The target was methylated-DNA--[protein]-cysteine S-methyltransferase.

Target sequence: MKNLKMKGTEFQKKVWKEILLIPYGETRTYSEIALAIGNPAAIRAVANACGKNNIAIFIPCHRVVGKNNIGGYKWGLEKKIWLIELEKKVSKTHIQ

Starting minibinder sequence: SKSLLEKFLEAQGESAKVILALASDLDAFEEEARKVFGDEAGQEAIDFIKEISPEEIEESKEEFKEILEEDQ

Here is the predicted structure of the unmutated complex.
């Protein structure tokens, strides 16, 4: 189980570091994150890492969605959708 | 060459000021949120943050700093 422990901790940090780089007002899919960290088959593991994100306020987990669904969020789906829409609104204002 | 912090700030653009203010204190966050997002969107962001417990905010801030420092 040693490899699972180290793999989980290092894997989670890779996922979170990649999420940190999602621009404000944008979203990525779980599969895009998996590809970006060099493990394209690990889509479910990426979703699990997002769900275990204790730093979800500062790491923007709400910006990671499923291809065909919004996915989960620590503070509920309503807040996730609301945050995504808020950031899109603000982002369009600053494009000018 | 660029640190994770620098890349994060670049990705956030003007909203980086809001994130940094939140990491400092809630009053700074509220001020920056209104300045950067405007009164309406800023107030919506403030209302959301106020629904989150201060303990959760503090835990998130500490872990956020740890991740940024580990990459250094």
């Amino acid at each position: 189980m040693k490899n699972l422990k180290m793999k989980g901790t290092e894997f989670q940090k890779k996922v979170w570091k990649e999420i940190l780089l999602i621009p404000y007002g944008e979203t990525r899919t779980y599969s895009e994150i998996a590809l970006a960290i060099g493990n394209p088959a690990a889509i479910r593991a990426v979703a699990n890492a997002c769900g275990k994100n204790n730093i979800a306020i500062f790491i923007p987990c709400h910006r990671v969605v499923g291809k065909n669904n919004i996915g989960g969020y620590k503070w509920g789906l309503e807040k996730k959708i609301w945050l995504i829409e808020l950031e899109k609104k603000v982002s369009k204002t600053h494009i000018q | 060459s660029k640190s994770l912090l620098e890349k994060f700030l670049e990705a956030q653009g003007e909203s980086a000021k809001v994130i940094l203010a939140l990491a400092s204190d809630l009053d700074a966050f509220e001020e920056e949120a209104r300045k950067v997002f405007g009164d309406e969107a800023g107030q919506e962001a403030i209302d959301f943050i106020k629904e989150i417990s201060p303990e959760e905010i503090e835990e998130s801030k500490e872990e956020f700093k740890e991740i940024l420092e580990e990459d250094q």

All structures and outcomes described here were computed, not measured in an assay.

## Design 1

The swaps F8L/E63I were predicted to bind worse than the starting design, which remained the parent. In helix 1, the binder's Leu8 touched target Leu20 as phenylalanine had, but nearby Ala11 lost its backbone hydrogen bond to target Tyr24. In helix 5, Ile63 reached target Trp16 and Ile55, whereas glutamate had only grazed Asn54. A less well seated helix 1 may have outweighed this new packing.

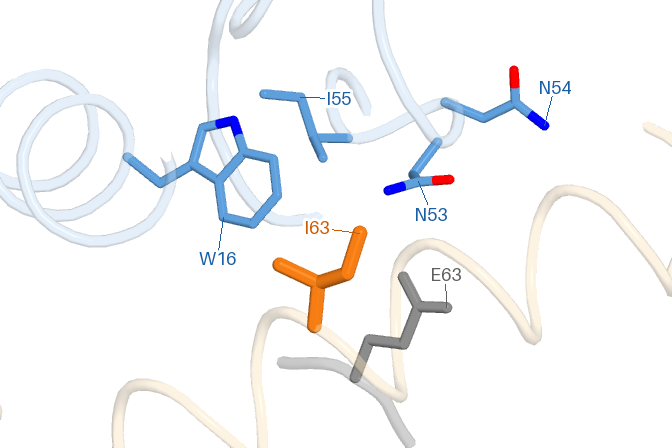
E63I, with the old side chain in gray, the new one in orange, and target Trp16, Asn53, Asn54 and Ile55 in blue. Dashes in these pictures mark polar contacts in a single prediction; only those that persist from model to model count as bonds in the text.

## Design 2

A11G/S60N scored below the parent. Glycine at binder position 11 kept the backbone bond to target Tyr24 but had no methyl group to rest on Leu21. In helix 5, Asn60 retained serine's contacts with target Ile57 and Phe58 and added hydrogen bonds to the backbone from Asn54 to Ile57. However, the binder's Gln12 and Phe48 lost contacts, suggesting that the larger residue was accommodated at a cost elsewhere.

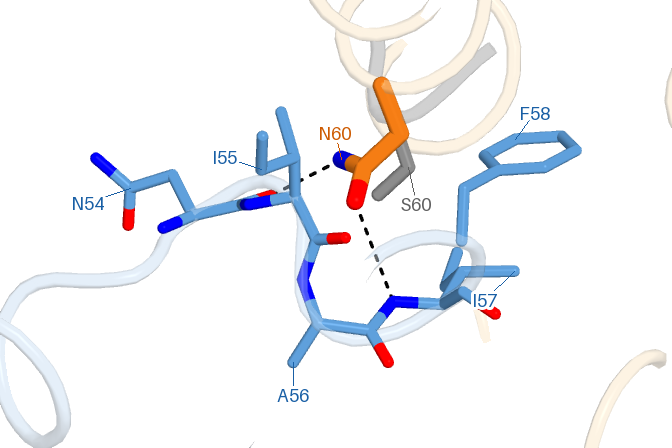
S60N beside target residues Asn54 through Phe58.

## Design 3

With F8Y/E44R/S60A/I67L, predicted binding was improved, and this design became the parent. The binder's Tyr8 stayed on target Leu20 and, now bearing a hydroxyl, hydrogen-bonded to the backbone of Phe58. In helix 4, Arg44 preserved the contact with target Trp82, while its reversed charge allowed a salt bridge to Glu78.

In helix 5, Ala60 added target Asn54 to its neighbours Ile57 and Phe58, and Leu67 added target Lys13 to Trp16 and Lys17. Each swap kept its old partners and gained another, so none could be credited alone.

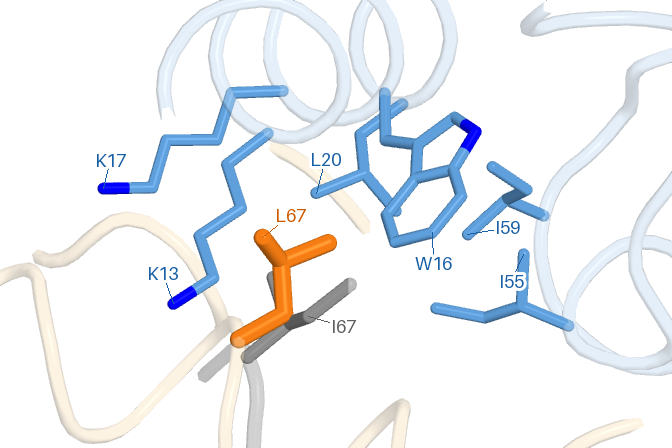
I67L among target Lys13, Trp16, Lys17 and Leu20.

## Design 4

The predicted effect of F37Y/F48Y was negative. In helix 3, the binder's Tyr37 kept phenylalanine's contact with target Leu86 but lost Tyr24. In helix 4, Tyr48 stayed against target Lys79 but exchanged Trp75 for Trp82. A hydroxyl is costly to bury without a partner, and neither of these gained a hydrogen bond to the target, which may explain the result.

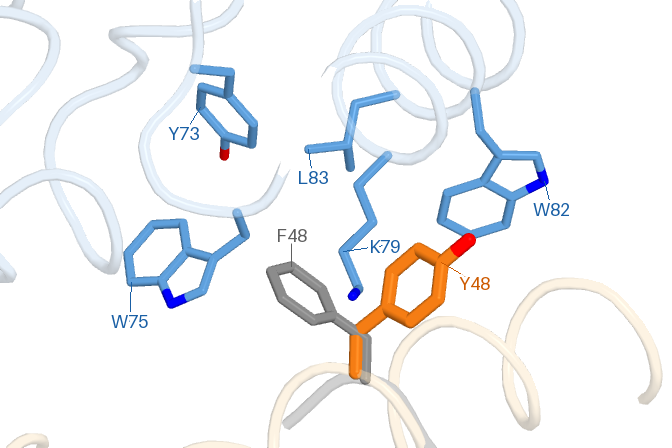
F48Y near target Trp75, Lys79 and Trp82.

## Design 5

L4R/I57L left predicted binding essentially unchanged, and the parent was retained. In helix 1, the binder's Arg4 lay against target Lys17 and Leu20 as leucine had, although it brought a positive charge near that lysine. In helix 5, the binder's Leu57 made fuller contact with target Ile57 and Phe58. A small repulsion and a small packing gain may have cancelled, or neither may have mattered much.

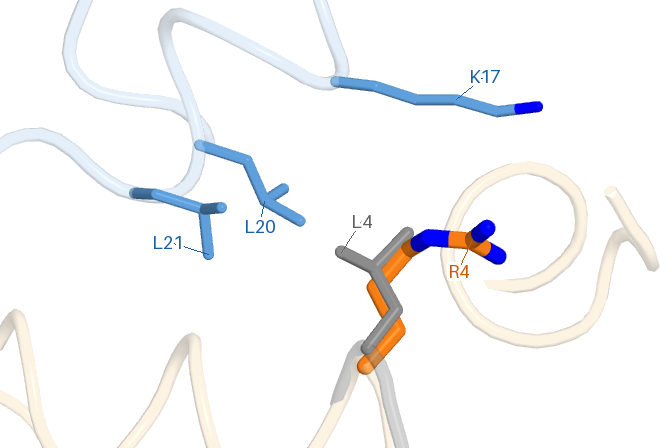
L4R beside target Lys17, Leu20 and Leu21.

## Design 6

E56K/E59Y/F64L/L67K scored far below the parent. Before these helix 5 swaps, the binder's Glu56 and Glu59 had lain by target Asn54, Phe64 against target Phe58 and Ile59, and Leu67 against target Lys13, Trp16 and Lys17. The new binder could not be placed reliably, so its contacts offered no explanation. Plausible causes were the lost aromatic ring and a lysine introduced beside two target lysines.

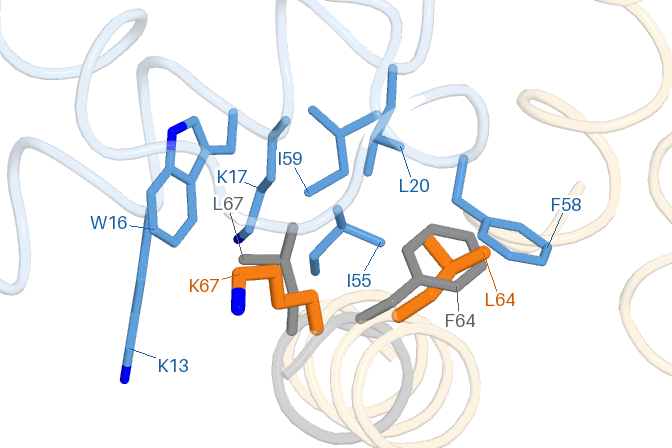
L67K and F64L with target Lys13, Trp16, Lys17, Phe58 and Ile59.

## Design 7

L4M/E14P was predicted to be advantageous, and both swaps were carried forward. The binder's Met4 touched target Leu20 and Leu21, where leucine had touched Lys17 and Leu20. In the loop after helix 1, Glu14 had only brushed target His94, whereas Pro14 rested on both Tyr24 and His94. Proline offers a nonpolar ring to aromatic neighbours and restricts the backbone, and either property could have helped. The binder's Phe64 also gained contact with target Ile55.

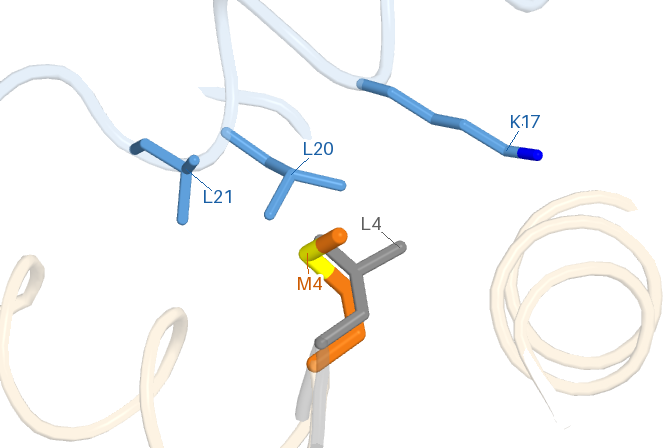
L4M next to target Lys17, Leu20 and Leu21.

## Design 8

G13R/E56D was predicted to bind worse than the new parent. Local contacts did not explain this: binder position 13 still scarcely reached target Tyr24, and Asp56 met target Asn54 as glutamate had. Farther away, the binder's Met4 lost target Leu21 and its Phe64 lost target Ile55. Replacing a loop glycine may have altered how the helices sat.

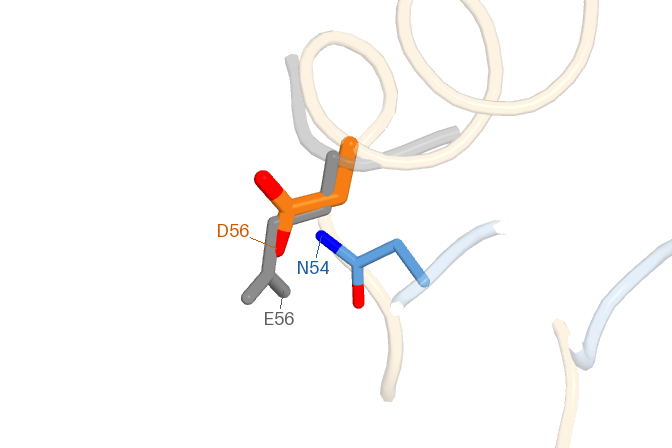
E56D beside target Asn54.

## Design 9

For R44Y/I49S, both in helix 4, predicted binding was reduced. The binder's Tyr44 still lay on target Trp82 but could not replace arginine's salt bridge to Glu78. Ser49 gave up isoleucine's marginal contact with target Ile57, and the bridge between binder Asp71 and target Lys17 also disappeared. The lost charge pairs were a likely cause, though serine may also have weakened the helix.

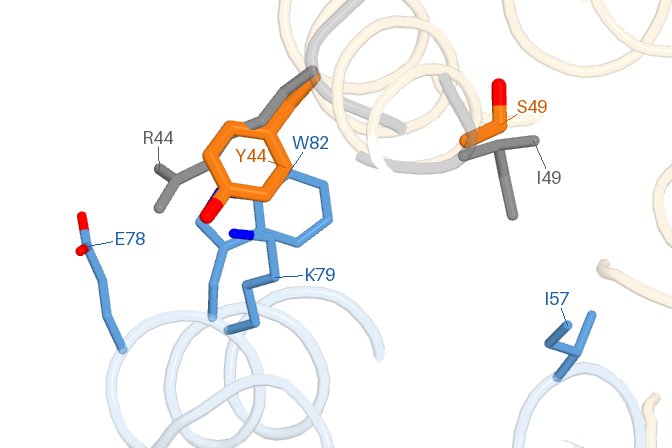
R44Y and I49S with target Ile57, Glu78, Lys79 and Trp82.

## Design 10

E56I/L67Y had a negative predicted effect. The binder's Ile56 lost glutamate's contact with target Asn54. Tyr67 stayed by target Lys13 and Trp16, reached Leu20, and hydrogen-bonded to the backbone of Lys13 and Lys17. Meanwhile, the binder's Met4 left target Leu20 and Leu21 for Lys17, and Ala60 lost target Ile57. The bulky ring may have gained its bonds by displacing useful nonpolar packing.

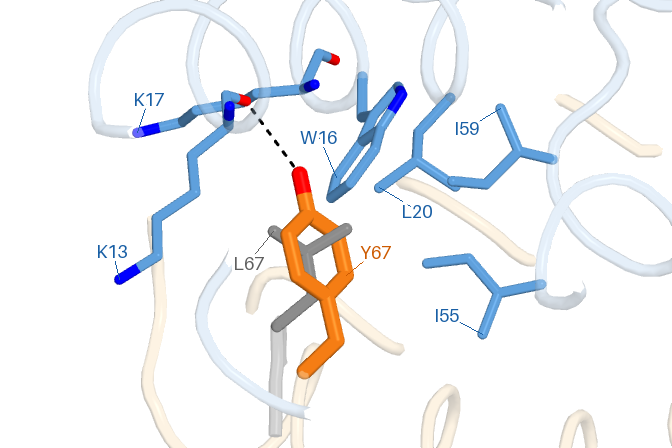
L67Y among target Lys13, Trp16, Lys17 and Leu20.

## Design 11

Y8V/F48K was predicted to be severely damaging. The binder's Val8 still touched target Leu20 but lacked the hydroxyl for bonding to the Phe58 backbone. Lys48 hardly reached target Lys79, whereas phenylalanine had covered both Trp75 and Lys79. The neighbouring salt bridge from binder Glu51 to target Lys79 was lost too, as was the contact of binder Ile52 with target Trp75. Two separate patches thus appeared to weaken together.

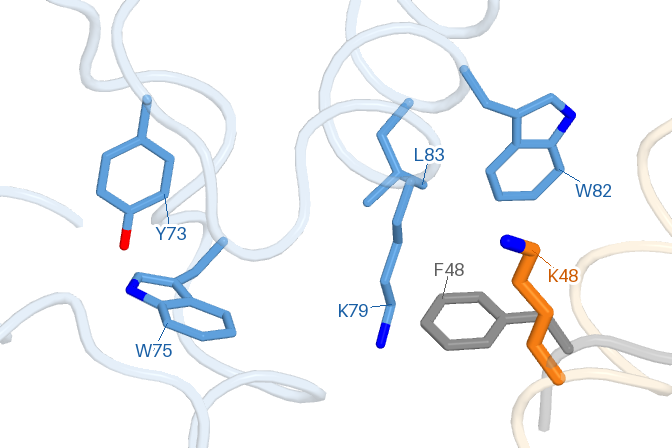
F48K near target Trp75, Lys79 and Trp82.

## Design 12

I19M/A41D scored above the parent and replaced it. In helix 2, the binder's Met19 lay against target Phe58, as isoleucine had. In helix 4, Ala41 had only skimmed target Trp82 and Leu86, but Asp41 hydrogen-bonded to Trp82, rested on Leu86 and formed a salt bridge with Lys89. A carboxylate suits both an indole NH and a lysine, making Asp41 the likelier contributor, although it was not tested alone.

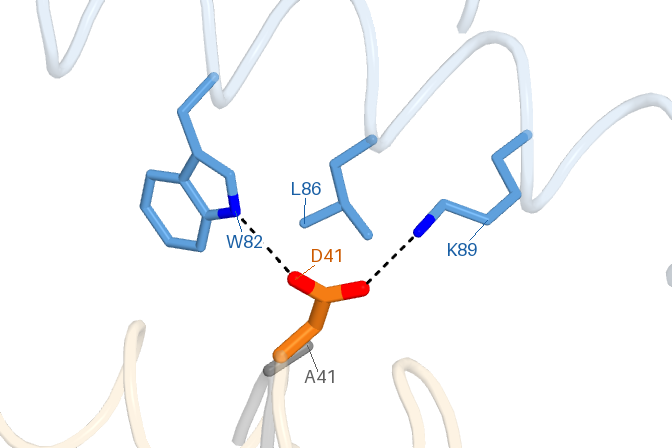
A41D beside target Trp82, Leu86 and Lys89.

## Design 13

A11S/F64L reduced predicted binding. The binder's Ser11 lost both of alanine's interactions, the packing against target Leu21 and the backbone bond to Tyr24. Met4, Lys7 and Tyr8 in the same binder helix also lost contacts. Leu64 kept target Phe58 and Ile59 but, unlike phenylalanine, fell short of Ile55. The pattern suggested a loosened helix 1 together with thinner packing under helix 5.

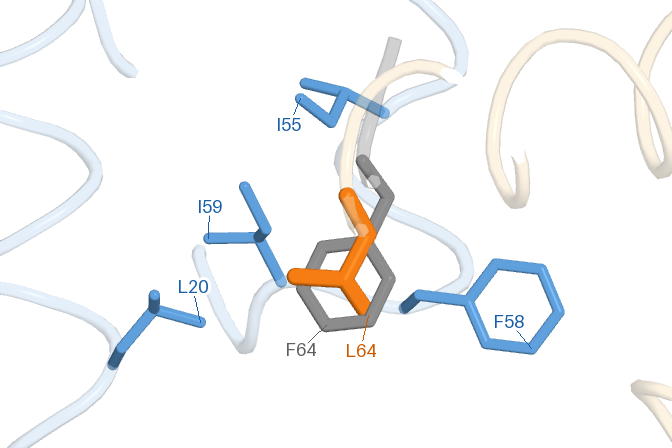
F64L among target Leu20, Ile55, Phe58 and Ile59.

## Design 14

P14E/A60S, which restored two starting residues, was predicted to bind worse. The binder's Pro14 had rested on target Tyr24 and Val90 in this parent, whereas Glu14 found no lasting partner. Ser60 kept target Phe58 but traded Asn54 and Ile57 for Ile55, and the binder's Tyr8 lost its hold on target Phe58. This supported the proline and alanine as a pair, without separating their contributions.

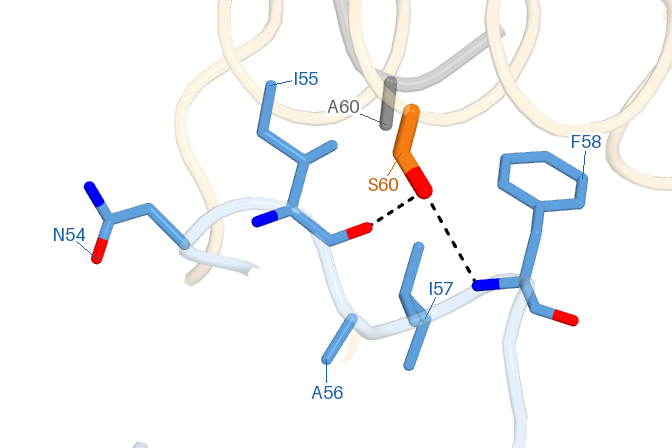
A60S beside target residues Asn54 through Phe58.

## Design 15

The predicted effect of L22D/F48G was strongly negative. The binder's Leu22, in helix 2, had lain on target Phe58, and its Phe48 on target Trp75 and Lys79. No dependable arrangement of the new complex emerged. Placing a charge by an aromatic ring and deleting a large side chain probably undermined both patches, and may have destabilized the binder's helices as well.

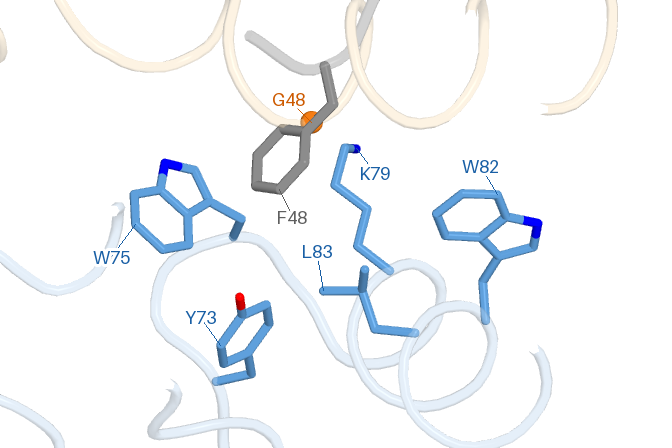
F48G with target Trp75, Lys79 and Trp82.

## Design 16

Y8R/L22F scored far below the parent. The binder's Tyr8 had spanned target Leu20 and Phe58. Arg8 instead lay along target Lys17, Leu20 and Leu21 and bonded to the Lys17 backbone, abandoning Phe58. The binder's Phe22 added target Ile57 to leucine's contact with Phe58, but Ala60 lost that same isoleucine. The new contacts apparently could not substitute for those they replaced.

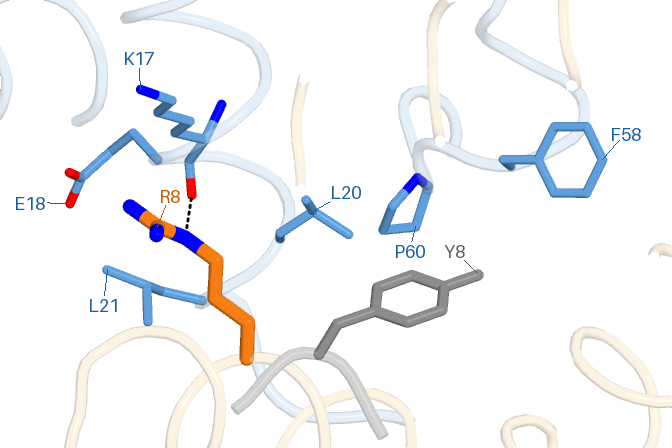
Y8R near target Lys17, Leu20, Leu21 and Phe58.

## Design 17

With R44V/L67D, predicted binding was greatly reduced. The binder's Val44 retained target Trp82 but lost the salt bridge to Glu78, and nearby Asp41 lost its hydrogen bond to target Trp82. Asp67 only grazed target Ile55, giving up leucine's contacts with Lys13, Trp16 and Lys17. Although lysines flanked this site, it seemed to favor nonpolar packing against their carbon chains and the tryptophan over a short acidic residue.

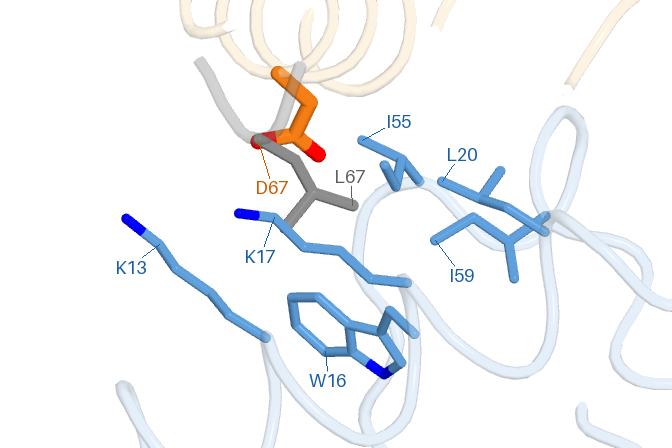
L67D among target Lys13, Trp16, Lys17 and Ile55.

## Design 18

G13F/L22V/R44L/D71A was predicted to bind far worse. The binder's Phe13, like glycine, made little contact with target Tyr24, and the smaller Val22 still touched target Phe58. Leu44 and Ala71, the latter in the binder's tail, stayed against target Trp82 and Lys17 respectively, but the salt bridges to Glu78 and Lys17 were gone. Those losses were the most visible explanation, though the other two swaps could also have contributed.

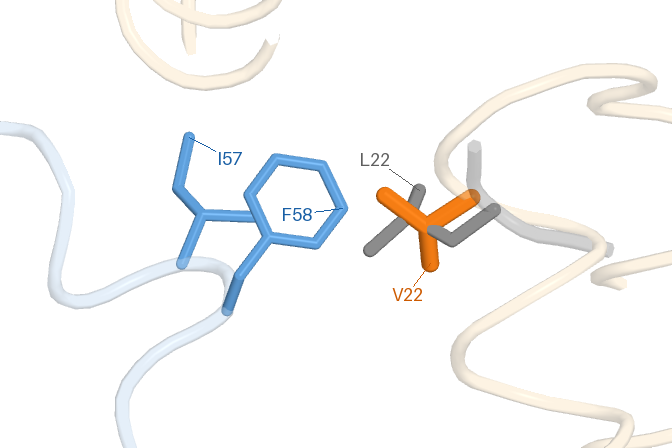
L22V beside target Ile57 and Phe58.

## The resulting binder

Design 12 was the best overall and was predicted to bind far better than the starting design. It carried L4M/F8Y/E14P/I19M/A41D/E44R/S60A/I67L, and its interface was modelled with confidence.

Final sequence: SKSMLEKYLEAQGPSAKVMLALASDLDAFEEEARKVFGDEDGQRAIDFIKEISPEEIEEAKEEFKELLEEDQ

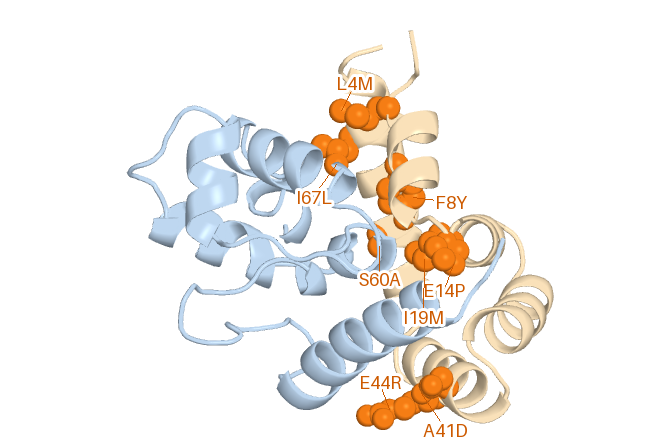
The final complex, with the target in pale blue, the binder in pale orange, and side chains that differ from the start as orange spheres.

The predictions favored a nonpolar centre around target Ile57 and Phe58, supplied by the binder's Met19, Leu22, a small Ala60 and an aromatic Phe64. Beside it, they favored a tyrosine at binder position 8, able both to touch target Leu20 and to bond to the Phe58 backbone. The binder's Met4, Ala11 and Pro14 covered target Leu20, Leu21 and Tyr24. Phenylalanine at binder position 48 suited target Trp75 and Lys79, and leucine at 67 suited target Trp16 and its flanking lysines.

At the rim, the predictions favored matched charges: binder Asp41, Arg44, Glu51 and Asp71 opposite target Lys89, Glu78, Lys79 and Lys17, respectively. Because swaps were always combined, these preferences remained inferences. The predictions argued against charges at binder positions 8, 22, 48 and 67, against shrinking the aromatic residues at 8, 48 and 64, and against replacing Ala11, Gly13 or Arg44. They also disfavored larger polar residues at 60 and 67, whose added hydrogen bonds came with lost packing elsewhere.